The target is a myelin P2 protein-like protein from Ascidiacea.

Target sequence: MASPLFGKWKLEKSDNFDNYMKAVGVNIALRKMGAVVSSTSEISDVGGNKLRINTQSTFKSADVTFPLGEEFEEHTMDGRVTKTTIVWEGNDKLHQVQKWNDGKRICTLDWIYVDGGMDLRLECDGVVCVRHHSKC

Starting nanobody, numbered sequentially along the chain: QVQLVESGGGLVQPGRSLRLSCAASGYDISDAIVAWYRQAPGKQRELVASILSKNFTYYADSVKGRFTISRDNGKNTVYLQMNSLKPEDTAVYYCNVDVQEYWGQGTQVTVSS

Predicted starting complex, target first:
């Protein structure tokens, strides 16, 4: 399957990230650090209706291979353990839903191809953050 | 079992220095967030400094330029060098590791003439 999202993406800037982290419940020490973390994310098709997202950062790294459309357990960089589902919306957007606290807490992450770049749109409790990436 | 032991506190005159240590056992802090907090009597615990990795640190405005956080991964220990101490720095100082609530018992720092 072809998608403009496949490839390596470098984080360039974030809009409203501190407020998003507050909404998630990230403690102040981690939020202060998170504001200055640099990262790259590589999205690839690994066959068998699975994708791989490999994020390397100055804080932590995550290398996750997951089945599309099937719930899996995700250990987030901020320490949550979530029930996560990721699906395509078209060929240029991945829609990720994280649920924790027995489904009482929900965040969404949209990985969106935008002309020449990728926006990661994060939402929790009505608080929206956009993390802008460039192809590298 | 995870244990954090703070040490290095004491009574000092204004303008003097202290170095606090947070020694960890039962948990490898090499890639963990380690933070120093302080709590004065009758006040809420406040973040003083934190260290994410060897190149990333945070300091509260009230201590910036006077305090330095560092770590020695070989000793599984984090330090807080406190210079130019002021009476308002008087508090119990706690270290905290990661978001999973590992705390030490604290070490008292008293700055008084």
């Amino acid at each position: 399957m072809a998608s403009p999202l496949f490839g390596k993406w470098k984080l360039e800037k974030s809009d409203n990230f501190d407020n998003y982290m507050k909404a998630v419940g990230v403690n102040i020490a981690l939020r202060k650090m998170g504001a200055v973390v640099s990262s790259t994310s590589e999205i690839s098709d690994v066959g068998g209706n699975k994708l791989r997202i490999n994020t390397q950062s100055t804080f932590k790294s995550a290398d996750v291979t997951f089945p599309l459309g099937e719930e899996f357990e995700e250990h987030t960089m901020d320490g949550r353990v979530t029930k996560t589902t990721i699906v395509w919306e078209g060929n240029d957007k991945l829609h990720q839903v994280q649920k924790w606290n027995d489904g009482k807490r929900i965040c969404t992450l949209d990985w969106i191809y935008v002309d020449g770049g990728m926006d990661l749109r994060l939402e929790c409790d009505g608080v929206v953050c956009v993390r802008h990436h460039s192809k590298c | 079992q995870v244990q954090l032991v703070e040490s290095g506190g004491g009574l000092v005159q204004p303008g003097r220095s202290l170095r606090l240590s947070c020694a960890a056992s039962g948990y490898d802090i090499s890639d963990a967030i380690v933070a120093w907090y302080r709590q004065a009597p009758g006040k809420q615990r406040e973040l003083v400094a934190s260290i994410l990795s060897k190149n990333f640190t945070y300091y509260a405005d009230s201590v910036k330029g006077r305090f330095t956080i560092s770590r020695d991964n070989g000793k599984n220990t984090v330090y807080l060098q406190m210079n130019s101490l002021k009476p308002e720095d008087t508090a119990v100082y706690y270290c905290n590791v990661d978001v999973q609530e590992y705390w030490g018992q604290g070490t008292q720092v008293t700055v008084s003439s």

All structures here were modeled, so every effect on binding is a prediction rather than a measurement.

The first variant swapped the binder's leucine 52 to isoleucine, in CDR2, and predicted binding was essentially unchanged. The two side chains differ only in where they branch, and neither version could be placed reliably on the target. The starting design was kept.

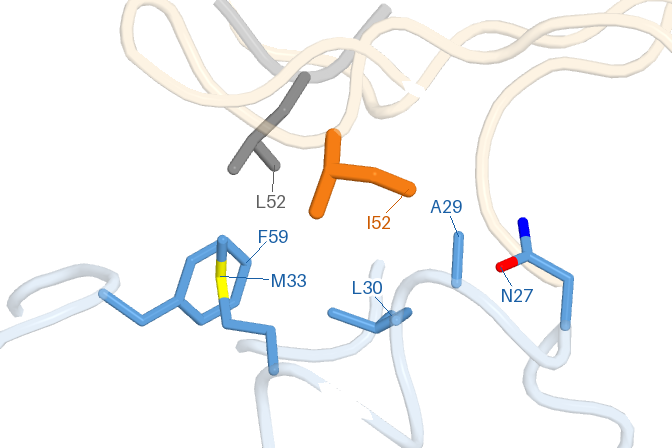
Leucine 52 to isoleucine, with the old binder laid onto the new pose: old side chain gray, new one orange, and target Asn27, Ala29, Leu30, Met33 and Phe59 blue. Here and below, any dashes link polar atoms that lie close in one sampled model; some don't hold up in repeat predictions, and the text doesn't count them.

Changing tyrosine 58 to glutamine, also in CDR2, weakened predicted binding. A flexible amide replaced an aromatic ring, but with both poses uncertain, no particular contact could be blamed.

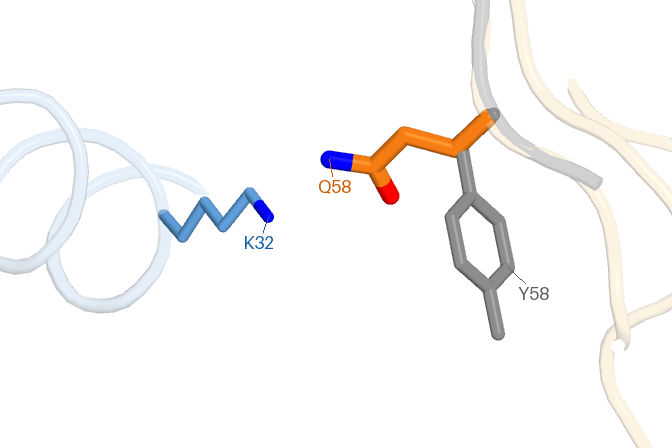
Tyrosine 58 to glutamine near target Lys32, with the old binder laid onto the new pose.

With tyrosine 58 to aspartate, the predicted effect was negative. A short, acidic side chain did not stand in for the ring, and the model again gave no dependable pose.

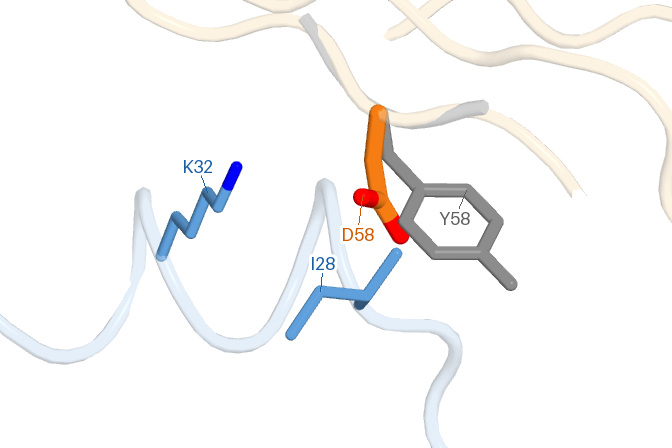
Tyrosine 58 to aspartate near target Ile28 and Lys32, with the old binder laid onto the new pose.

Tyrosine 58 to arginine also gave weaker predicted binding and no settled pose. Since neutral, negative and positive replacements had all lost ground, the ring itself probably mattered. None of these swaps was kept.

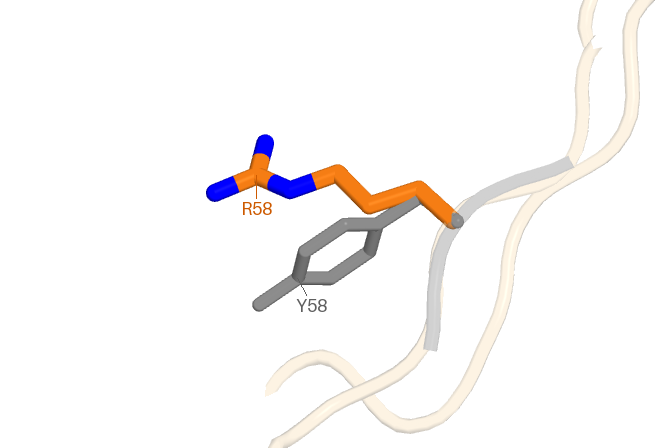
Tyrosine 58 to arginine, with the old binder laid onto the new pose and no target residue close enough to draw.

The next variant combined leucine 52 to isoleucine with threonine 57 to isoleucine, and the predicted effect was about neutral. A pose did emerge, with binder Ile52 against the target's Ala29, Leu30, Met33 and Phe59, while its CDR2 neighbor Ile57 made no lasting contact. This revealed a hydrophobic patch on the target, but the pair was not retained.

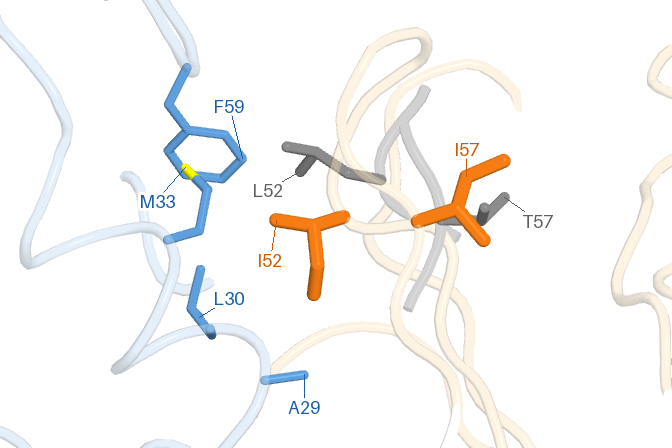
Leucine 52 and threonine 57 to isoleucine near target Ala29, Leu30, Met33 and Phe59, with the old binder laid onto the new pose.

Swapping serine 53 to tyrosine in CDR2 left predicted binding about where it was. The new ring lay against Phe59 and Lys60 in a target loop. The contacts did not explain why that brought no gain, and the starting design stayed in place.

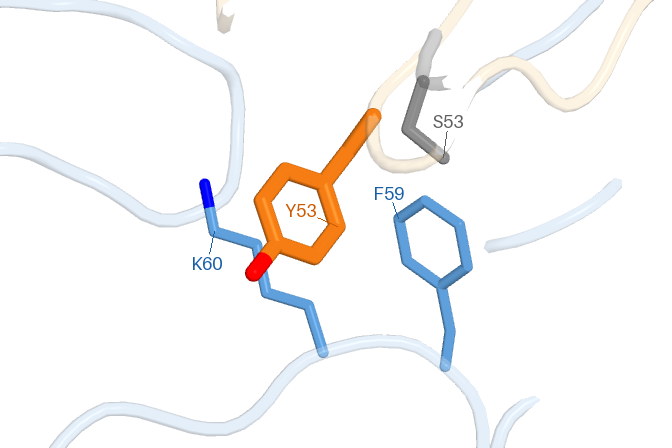
Serine 53 to tyrosine near target Phe59 and Lys60, with the old binder laid onto the new pose.

For isoleucine 33 to valine, in CDR1, predicted binding was stronger. Where the starting design had lacked a reliable pose, binder Val33 now rested on Leu30 and Met33 of a target helix. Valine is one carbon smaller than isoleucine but still branched and hydrophobic, which may have allowed a closer fit. This became the best design so far.

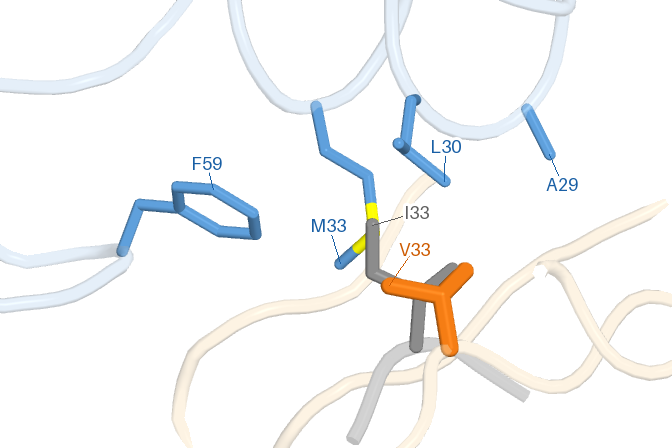
Isoleucine 33 to valine near target Ala29, Leu30, Met33 and Phe59.

Building on it, a variant paired isoleucine 51 to valine with tyrosine 58 to leucine, and the predicted effect was strongly negative. In the best design so far, Ile51 of CDR2 only grazed target Met33, while Tyr58 leaned on target Lys32. The variant had no trustworthy pose. Losing the ring was a plausible cause, though the two swaps could not be separated.

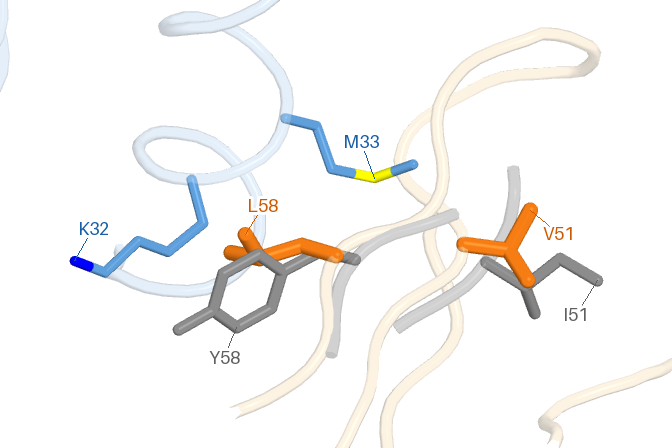
Isoleucine 51 to valine and tyrosine 58 to leucine near target Lys32 and Met33, laid onto the earlier pose.

Trimming valine 33 to alanine made predicted binding weaker. Valine had touched the target's Leu30 and Met33, whereas with alanine the placement became uncertain. A lone methyl group was probably too small to fill the space. With both isoleucine and alanine behind it, valine stayed.

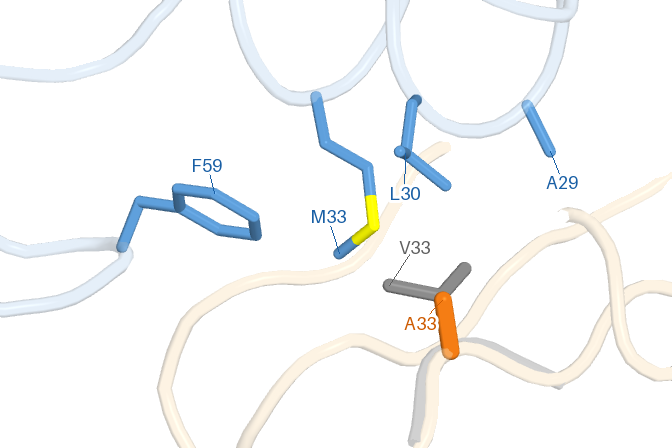
Valine 33 to alanine near target Ala29, Leu30, Met33 and Phe59, laid onto the earlier pose.

Threonine 57 to isoleucine together with tyrosine 58 to asparagine gave much weaker predicted binding. Binder Thr57 had only brushed target Met33, Tyr58 had packed against target Lys32, and the variant lost its defined pose. The earlier results at position 58 cast suspicion on the asparagine, without clearing the isoleucine.

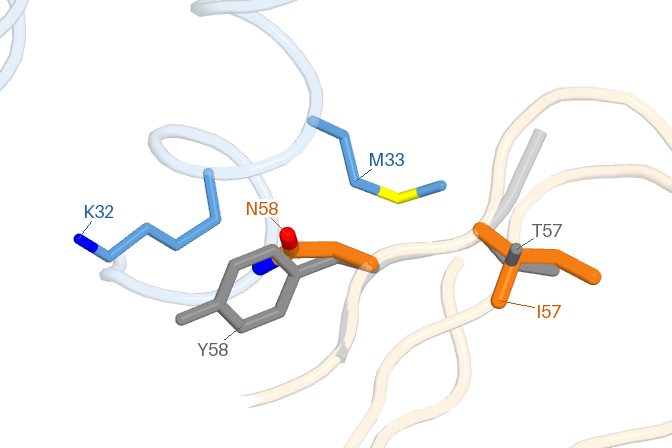
Threonine 57 to isoleucine and tyrosine 58 to asparagine near target Lys32 and Met33, laid onto the earlier pose.

When serine 50 was swapped to glutamine in CDR2, the predicted effect was sharply negative. The serine had made only light contact with the target's Ala29 and Met33, yet no convincing pose survived its replacement. A lightly touching residue can still have little room, and the longer glutamine may have crowded the helix. Serine was retained.

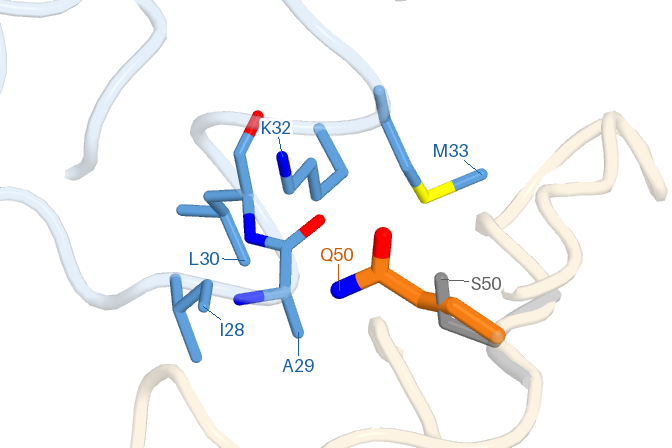
Serine 50 to glutamine near target Ile28, Ala29, Leu30, Lys32 and Met33, laid onto the earlier pose.

Another variant joined alanine 32 to glutamine, in CDR1, with leucine 52 to tyrosine, and predicted binding was much stronger. Binder position 32 had no persistent target contact before or after. Leu52 had packed against the target's Met33 and Phe59, whereas Tyr52 lay against Phe59 and Lys60. In CDR3, binder Asp98 also gained a hydrogen bond to target Asn27. Tyrosine can suit both an aromatic neighbor and the hydrocarbon stem of a lysine, making it the likelier contributor, but neither swap was tested alone. Both were carried into the new best design so far.

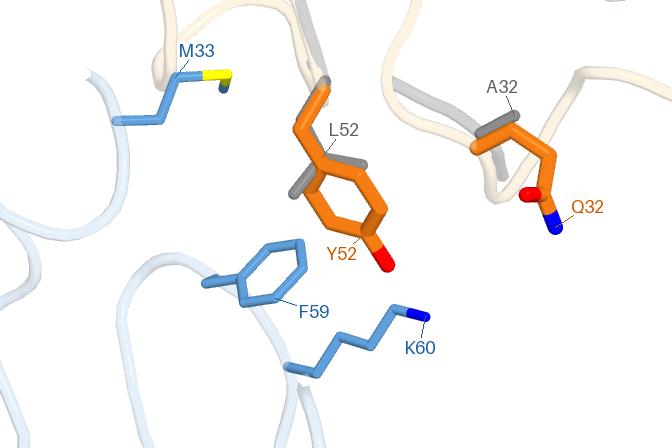
Alanine 32 to glutamine and leucine 52 to tyrosine, with target Met33, Phe59 and Lys60.

Replacing tyrosine 52 with glutamate weakened predicted binding greatly. The ring that had met the target's Phe59 and Lys60 was gone, and the binder could no longer be placed with confidence. Glutamate might in principle pair with the lysine, but this site appeared to favor nonpolar surface over negative charge. Tyr52 remained.

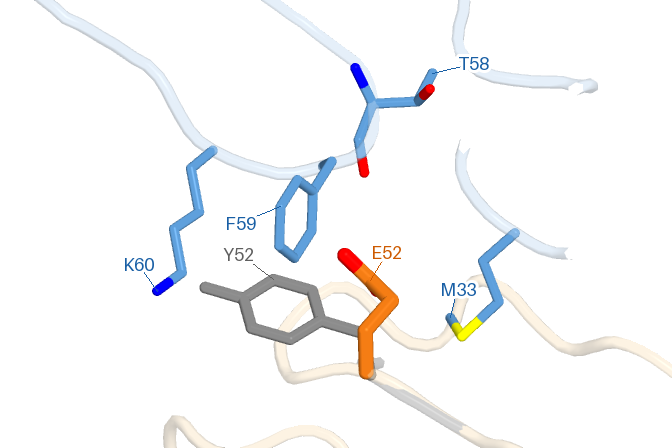
Tyrosine 52 to glutamate near target Met33, Thr58, Phe59 and Lys60, laid onto the earlier pose.

Phenylalanine 56 to methionine, in CDR2, had a positive predicted effect. The phenylalanine had contacted the target's Met33, Val36, Val37 and Phe59, and methionine kept all but Val36. Meanwhile, binder Val33 picked up packing with target Ala29 and Leu30, and binder Ser50 formed a hydrogen bond to the backbone of Ala29. The flexible methionine may have let the whole binder settle closer to the helix, so a swap's benefit need not show in its own contacts. This became the best design so far.

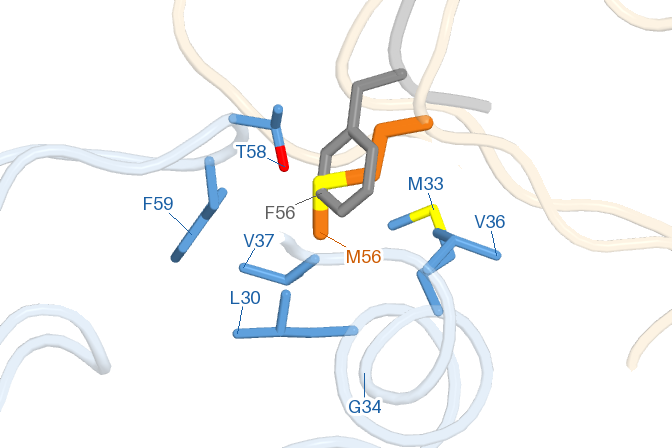
Phenylalanine 56 to methionine near target Leu30, Met33, Gly34, Val36, Val37, Thr58 and Phe59.

On that background, tyrosine 58 to asparagine alone produced far weaker predicted binding. Asparagine still touched target Lys32, but binder Val33 and Ser50 both lost their packing on target Ala29, and the serine's hydrogen bond disappeared. This suggested that the ring helped hold other parts of the interface in position.

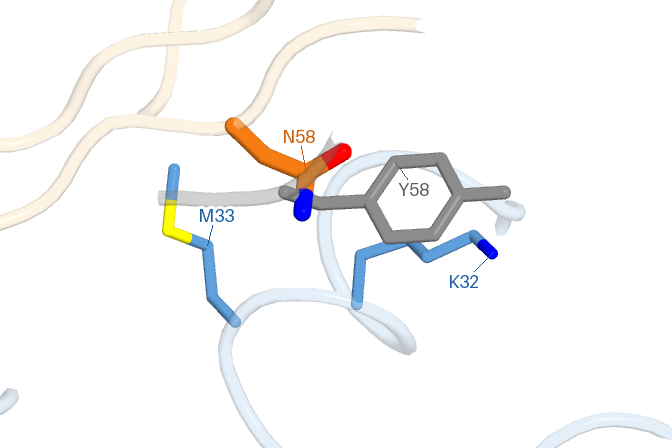
Tyrosine 58 to asparagine near target Lys32 and Met33.

The predicted effect of tyrosine 58 to serine was strongly negative too. The small side chain barely reached the target's Lys32 and Met33. Binder Met56 gained contact with target Thr58, but binder Ser50 lost its hydrogen bond and its packing against target Ala29 and Met33. Again, removing the ring seemed to loosen the hold on the helix, and the tyrosine was kept.

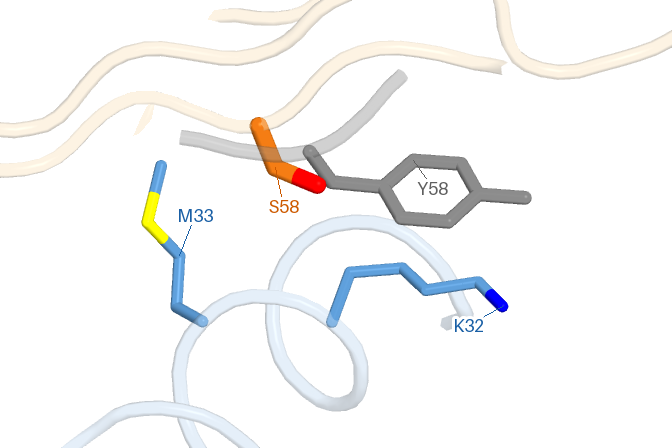
Tyrosine 58 to serine near target Lys32 and Met33.

Combining valine 33 to tyrosine with tyrosine 58 to glutamate left predicted binding much weaker. Binder Val33 had nestled against the target's Ala29, Leu30 and Met33, and Tyr58 against Lys32, but the variant had no credible pose. Crowding at position 33, loss of the ring at 58, or both could have been responsible.

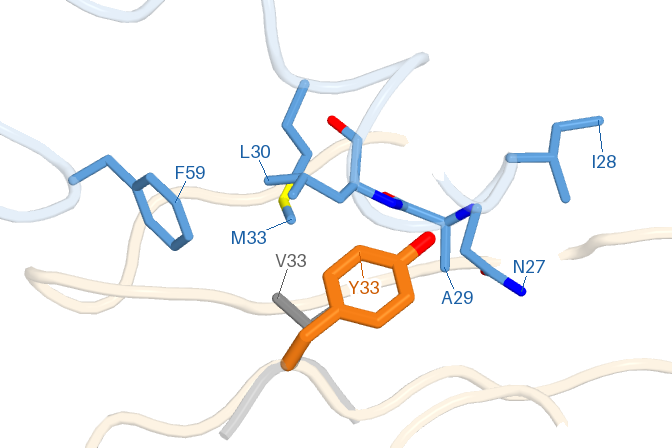
Valine 33 to tyrosine and tyrosine 58 to glutamate, with target Asn27, Ile28, Ala29, Leu30, Met33 and Phe59, laid onto the earlier pose.

The best design overall carried alanine 32 to glutamine, isoleucine 33 to valine, leucine 52 to tyrosine and phenylalanine 56 to methionine. Its predicted binding was much stronger than that of the start, although the modeled interface was only moderately certain.

Final sequence: QVQLVESGGGLVQPGRSLRLSCAASGYDISDQVVAWYRQAPGKQRELVASIYSKNMTYYADSVKGRFTISRDNGKNTVYLQMNSLKPEDTAVYYCNVDVQEYWGQGTQVTVSS

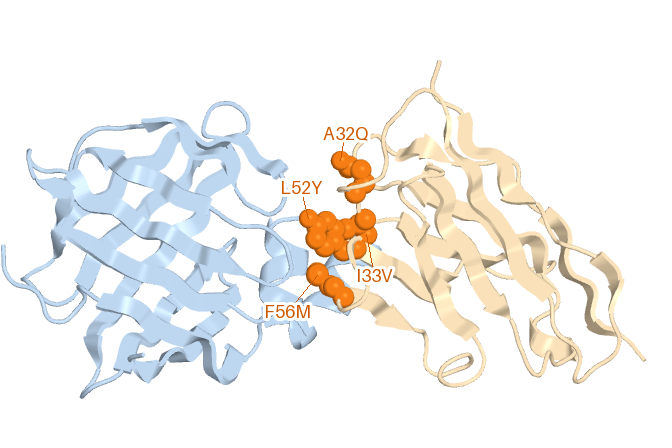
The final complex, with the target pale blue, the binder pale orange and the side chains that differ from the start as orange spheres.

Taken together, the predictions favored a binder that fitted closely over the target's helical residues Ala29, Leu30, Lys32 and Met33 and reached Phe59 and Lys60 in the nearby loop. Against the helix, they favored a medium-sized hydrophobic valine at binder position 33 and a small serine at 50, which hydrogen-bonded to the Ala29 backbone. At 52, the best design used a tyrosine that packed on the loop and hydrogen-bonded to the backbone of target Phe59. At 56, flexible methionine was preferred to phenylalanine beside the target's Met33, Val37 and Phe59. At 58, tyrosine against target Lys32 outperformed every variant that replaced it.

The binder's framework Leu47 packed on target Ile28, Ala29 and Lys32, and its Asp98 on target Asn27, but neither was varied. The predictions argued against shrinking binder position 33 to alanine, enlarging 50 to glutamine, or trading the rings at 52 and 58 for polar or charged side chains, even acidic ones next to a target lysine.